# Tuning a minibinder against a NIPSNAP domain-containing protein

A leucine on one of the target's helices offers a nonpolar foothold amid charged side chains, and both helices of a 73-residue minibinder rest against it. The target is a NIPSNAP domain-containing protein from Burkholderiaceae.

Target sequence: MIVEQRTYTVDMHKLKAWLDVWENYALPVQLDHVAAFDGTFLGMFVTDIGPLNEVTHLWRHQSLASREQMRAALESDPRWAVYRREVDRLAPMLAMRSVILRPTSFSPQLDTRSVAA

Starting binder: GKYTREEALEAAQQLFEDALQISDYLEYVGGPDAVRKRAEARALKQRLARLLDALWELDDVADAIEEVERLAQ

Here is the predicted structure of the unmutated complex.
Amino acid sequence: MIVEQRTYTVDMHKLKAWLDVWENYALPVQLDHVAAFDGTFLGMFVTDIGPLNEVTHLWRHQSLASREQMRAALESDPRWAVYRREVDRLAPMLAMRSVILRPTSFSPQLDTRSVAA
Amino acid sequence: GKYTREEALEAAQQLFEDALQISDYLEYVGGPDAVRKRAEARALKQRLARLLDALWELDDVADAIEEVERLAQ
Repeated sequence: MIVEQRTYTVDMHKLKAWLDVWENYALPVQLDHVAAFDGTFLGMFVTDIGPLNEVTHLWRHQSLASREQMRAALESDPRWAVYRREVDRLAPMLAMRSVILRPTSFSPQLDTRSVAA
Repeated sequence: GKYTREEALEAAQQLFEDALQISDYLEYVGGPDAVRKRAEARALKQRLARLLDALWELDDVADAIEEVERLAQ
């Protein structure tokens, strides 16, 4: 089991617009594919104190291999292409980076969120 | 042997990190070739991910190397 941390550095003048685009276009598609590979959205956080133009979100995946399979499926979805077009038009990003984390044995059990039956 | 578990793990992690950074850069930049080039980086990451997942699951370097060699056959 791994946790993916992605941090975006965003143009401050476009931050609210990008969060709206992400919530409406990226989130539903990414939730579907993450759930299909037994992963979980852990949360998305704007910086309140610190570098105000940084946004971080975290995802739980079963493995590194599972994450790569999920990303391949996501990129093949026509709905993801719509999100990418909106992001390309808005051009909000200054930087993006990912870090892969593994929970320690003494970490609290991370919640698993499933699609409602 | 030629490589310790720690050395093999560090090398695989570095290669994965490099491929991940390339994927992130291509996602950020976009453009007509970015999807294809990210797919190529993904193929490398998928092979490295199997190695890294096996090394994490196994306590013994010899067992981890044997598992990777088995998957490569």

Every structure and outcome here comes from prediction rather than measurement. Each mutant is compared with the parent sequence, the best design up to that point. Mutations are always in the binder.

## The loop and the flanking aspartates

The first mutant has phenylalanine in place of Tyr28, a loop residue that lies against target Met93 and Leu94 and hydrogen-bonds to their backbone. For binding, the mutation is predicted to be about neutral. The ring now touches target Met93 and Met96, which may offset the lost hydrogen bonds. The parent keeps tyrosine.

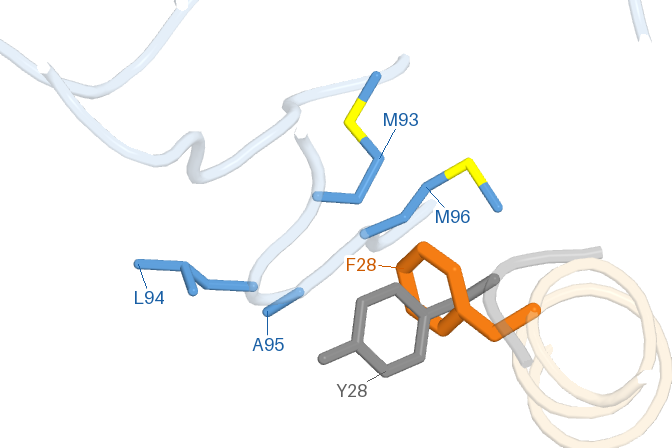
Phenylalanine (orange) in place of Tyr28 (gray), with target Met93, Leu94, Ala95 and Met96 in blue. Throughout, dashed lines are the polar contacts of just the one model drawn; the text counts only contacts that most of the models share.

Consider lysine in place of Asp53, which hydrogen-bonds from the second helix to the backbone of target Leu64 and Ala65 and forms a salt bridge with target Arg102. Predicted affinity falls sharply, and no reliable pose emerges. Lysine cannot accept those hydrogen bonds and probably repels the arginine.

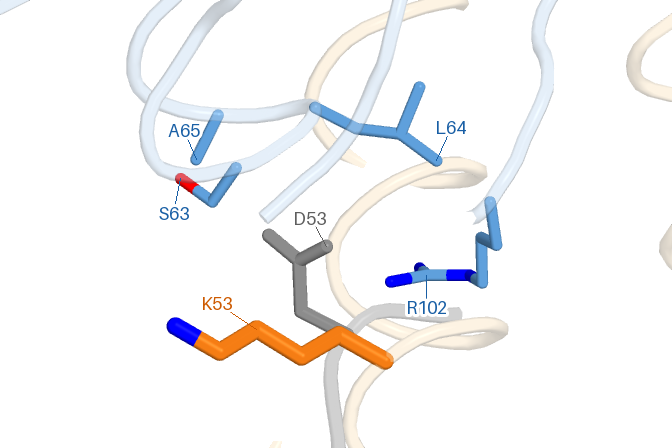
Lysine in place of Asp53, overlaid on the parent's pose beside target Ser63, Leu64, Ala65 and Arg102.

Next come glutamate in place of Asp24 and arginine in place of Lys45. Asp24, on the first helix, pairs with target Arg6, touches Met96 and hydrogen-bonds to Ser98; Lys45, on the second, pairs with target Glu68 near Arg67. Together the mutations reduce predicted binding. The binder's placement becomes uncertain, so contacts cannot show which is responsible.

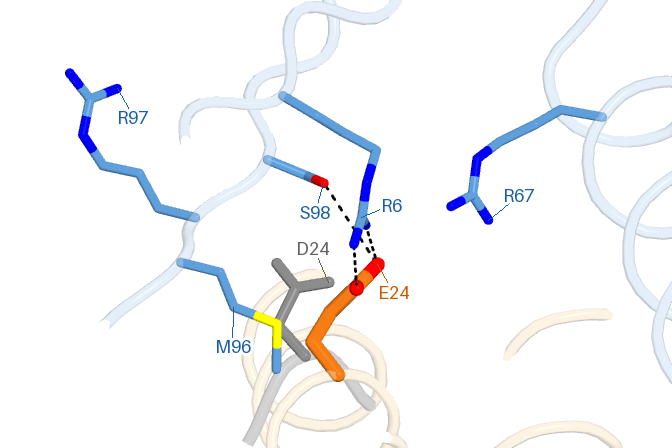
Glutamate in place of Asp24, with target Arg6, Arg67, Met96 and Ser98.

## Around target Leu64

Another mutant puts tyrosine in place of Phe16, which rests on target Leu64 from the first helix. Against the parent, it ranks far better and becomes the new parent sequence. The ring still meets Leu64 and also lies against target Glu68, with hydrogen bonds to Arg67 and Glu68. The added hydroxyl likely ties a nonpolar contact to its polar rim. Elsewhere, binder Asp53 gains a hydrogen bond to target Ser63.

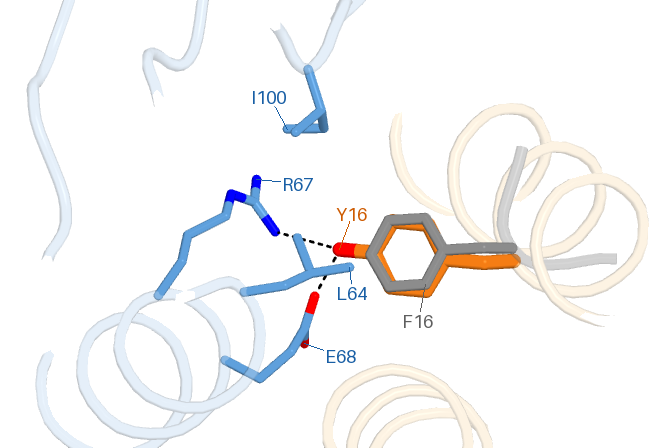
Tyrosine in place of Phe16, with target Leu64, Arg67, Glu68 and Ile100.

Proline in place of Arg38 comes with phenylalanine in place of Leu52. Arg38 pairs with target Glu75 near Arg71, and Leu52 touches target Leu64. The predicted consequence is greatly weakened binding. Pro38 makes no lasting contact, while Phe52 still meets Leu64. The lost salt bridge, a proline-strained helix or the bulkier ring could each contribute.

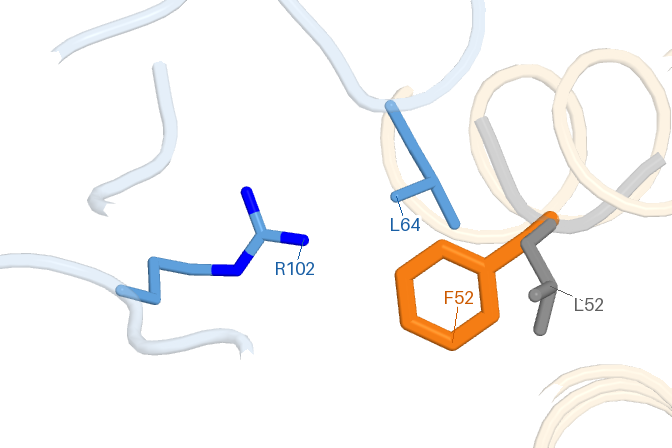
Phenylalanine in place of Leu52, with target Leu64 and Arg102.

## The two ends of the interface

Phenylalanine in place of Tyr28 returns, now in the Tyr16 parent, where the loop tyrosine lies along target Met93 through Met96. Here the mutation is predicted to be strongly detrimental. The new ring touches the same residues, so the contacts do not explain the drop. A mutation's effect need not transfer between parents.

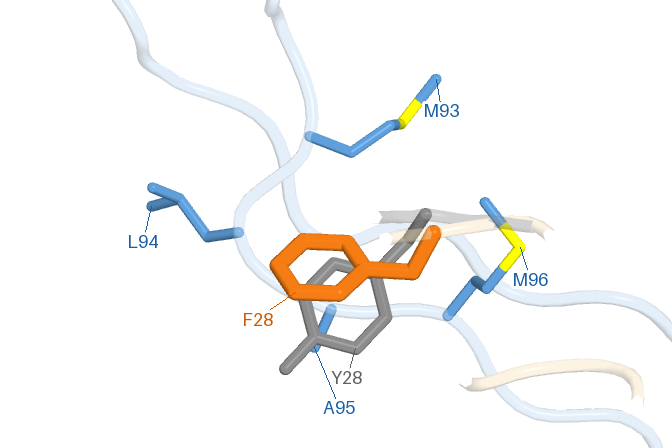
Phenylalanine in place of Tyr28, with target Met93 through Met96.

Consider isoleucine in place of Asp53 with tyrosine in place of Trp56. Asp53 bonds to target Ser63, the Leu64 and Ala65 backbone, and Arg102, which Trp56 also leans on. Predicted affinity is much lower. Neither new residue holds a steady contact, and binder Tyr16 loses its bond to target Arg67. Removing the aspartate's polar network is a plausible cause, though the two mutations are not separated.

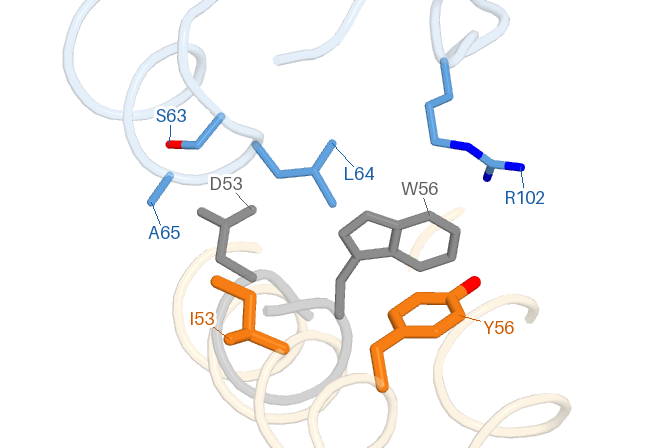
Isoleucine in place of Asp53 and tyrosine in place of Trp56, with target Ser63, Leu64, Ala65 and Arg102.

Threonine goes in place of Glu27, which forms salt bridges with target Arg6 and Arg71, touches Met96 and bonds through its own backbone to Arg84. In this binder, the mutation greatly reduces predicted binding. Thr27 only rests against target Arg84; a short, neutral side chain presumably cannot span Arg6 and Arg71.

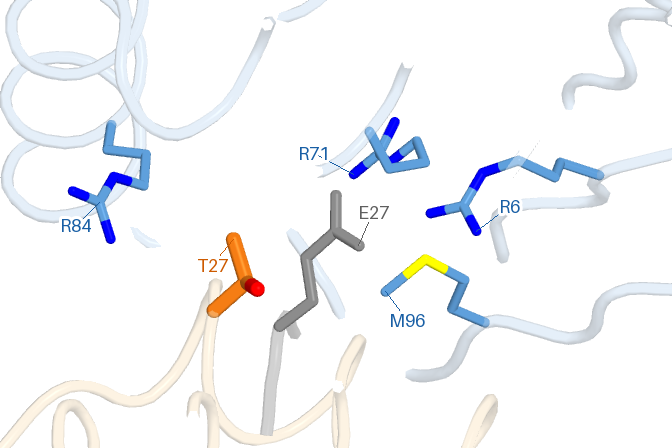
Threonine in place of Glu27, with target Arg6, Arg71, Arg84 and Met96.

## Facing target Arg67 and Glu68

Now glycine stands in place of Lys45, which lies along target Glu68 and pairs with its charge. This mutant ranks far below the parent. Gly45 hardly reaches Glu68, and binder Ala49 loses touch with target Ala65. Glycine probably leaves a gap and may loosen the helix.

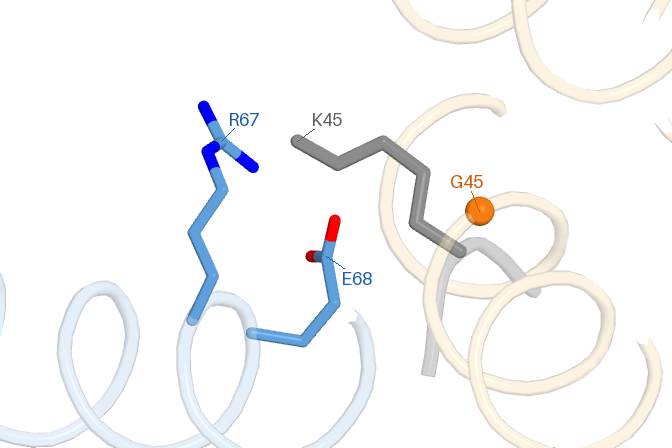
Glycine in place of Lys45, with target Arg67 and Glu68.

Methionine in place of Lys45 alters the same contact with target Glu68. The predicted consequence is strengthened binding, and Met45 joins Tyr16 in the parent sequence. Methionine lies against Glu68 without a salt bridge, suggesting that packing matters more here than charge. Removing a positive charge near target Arg67 may also help.

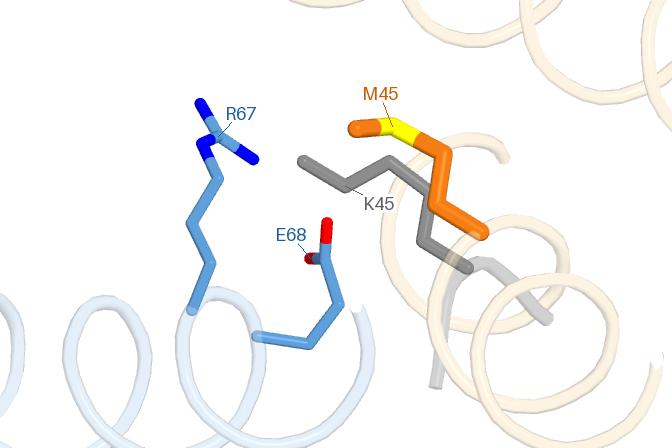
Methionine in place of Lys45, with target Arg67 and Glu68.

The next mutant has leucine in place of Tyr16 and glutamate in place of Trp56. Tyr16 engages target Leu64, Arg67 and Glu68, while Trp56 rests on target Arg102. The pair is predicted to be highly detrimental to binding, and no dependable pose results. Losing either aromatic side chain could be the cause.

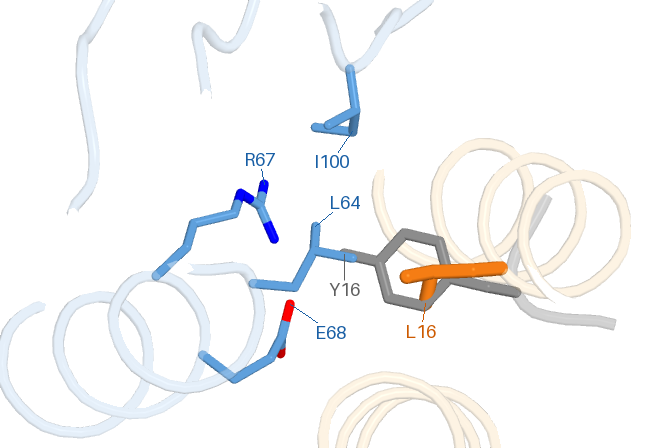
Leucine in place of Tyr16, with target Leu64, Arg67, Glu68 and Ile100.

## Near target Met96 and Ser98

Consider asparagine in place of Tyr25 with phenylalanine in place of Tyr28. Tyr25 has no stable target contact, and Tyr28 now sits among target Tyr8, Arg84, Val87, Met93 and Met96. Predicted affinity is raised, and both mutations enter the parent sequence. Asn25 grazes target Met96, while Phe28 nestles against target Tyr83, Val87, Met93 and Met96. This largely nonpolar patch may suit phenylalanine, but that mutation alone helps neither earlier parent, so the gain may depend on Asn25 or the Met45 background.

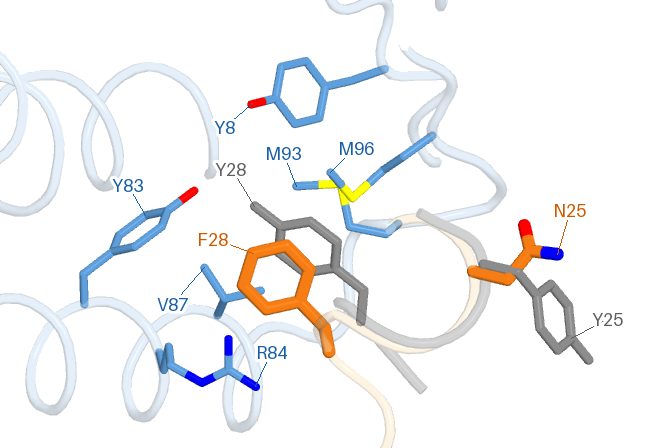
Phenylalanine in place of Tyr28 and asparagine in place of Tyr25, with target Tyr83, Val87, Met93 and Met96.

Asparagine goes in place of Leu20, which lies against Ser98 on a target strand. In this binder, the mutation reduces predicted binding. Asn20 only brushes target Arg67 and Ser98, so it probably fills the space less well than leucine.

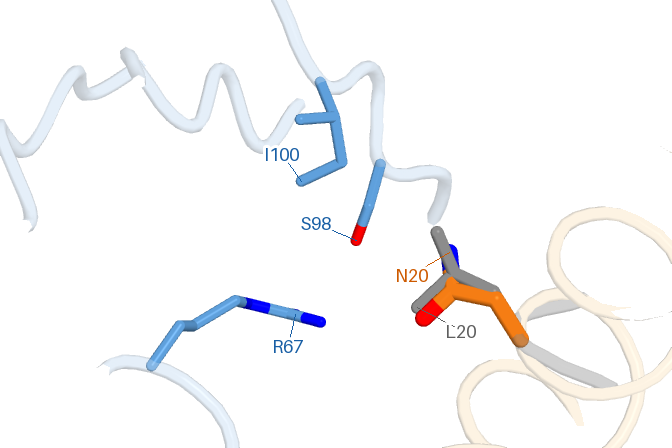
Asparagine in place of Leu20, with target Arg67, Ser98 and Ile100.

## The nonpolar middle of the binder's face

Methionine in place of Leu52 changes a side chain resting on target Leu64. The mutant ranks below the parent. Met52 keeps that contact, leaving no clear explanation, although a more flexible chain may cost more to hold still.

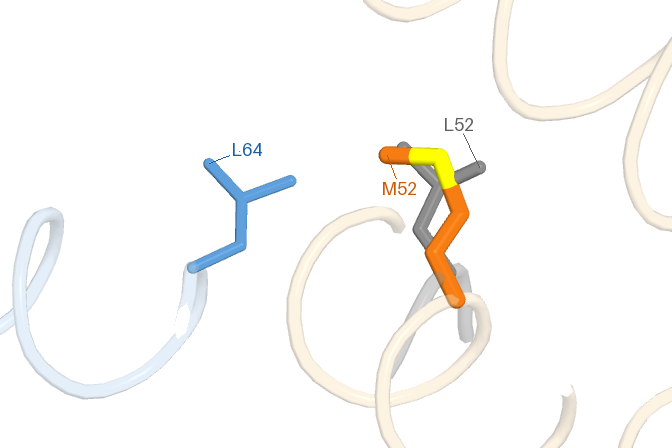
Methionine in place of Leu52, with target Leu64.

Aspartate goes in place of Ala49, which sits against target Leu64 and Ala65. The predicted consequence is much weaker binding. Asp49 retains only Leu64, and binder Tyr16 loses its hydrogen bonds to target Arg67 and Glu68. A larger, charged group likely fits poorly here and disturbs its neighbors.

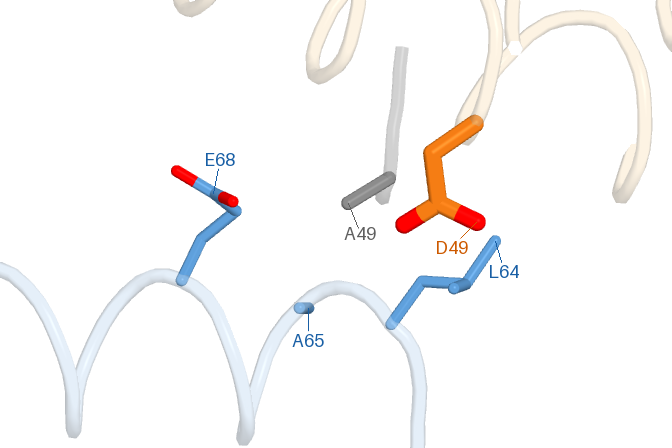
Aspartate in place of Ala49, with target Leu64, Ala65 and Glu68.

Histidine in place of Leu20 revisits the contact with target Ser98. For binding, it is predicted to be strongly detrimental. His20 hydrogen-bonds to target Arg67 and Ser98, but binder Asp24 loses its bond to the Ser98 backbone, and binder Arg42 its salt bridge with target Glu75. The new bonds apparently fail to repay the disruption.

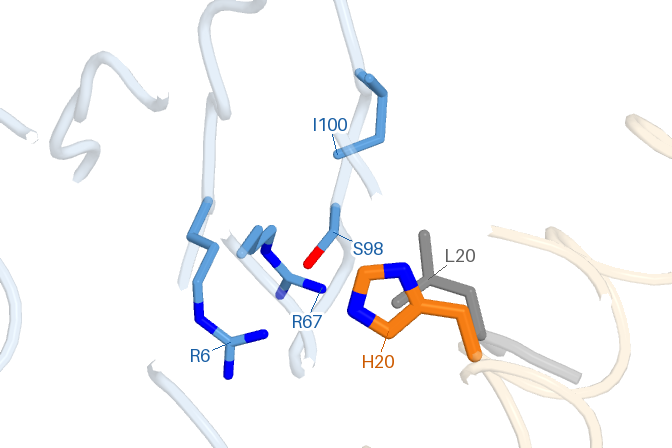
Histidine in place of Leu20, with target Arg6, Arg67, Ser98 and Ile100.

## The whole interface

The best design carries Tyr16, Asn25, Phe28 and Met45. It ranks far above the start, and its interface is predicted with confidence.

Final binder: GKYTREEALEAAQQLYEDALQISDNLEFVGGPDAVRKRAEARALMQRLARLLDALWELDDVADAIEEVERLAQ

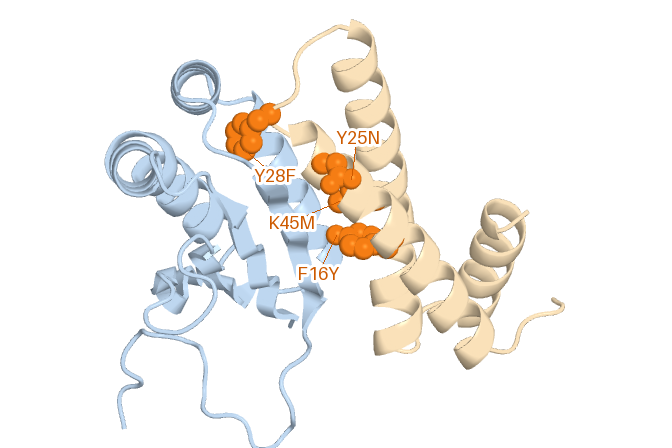
The final complex, with the target pale blue, the binder pale orange and side chains that differ from the start as orange spheres.

Around target Leu64, the predictions favor a binder with tyrosine at 16 to reach target Arg67 and Glu68, a small alanine at 49 and leucine at 52. Nearby, they favor nonpolar packing from leucine at 20 and methionine at 45.

They also favor acidic anchors: Glu27 between target Arg6 and Arg71, and Asp53 against the backbone of target Leu64 and Ala65. Binder Asp24, Arg38 and Trp56 look worth keeping, though each is changed only in a double mutant. Position 28 is aromatic throughout, with phenylalanine preferred only alongside Asn25 and Met45.

The predictions argue against polar residues at 20, threonine at 27, glycine at 45, aspartate at 49 and a reversed charge at 53.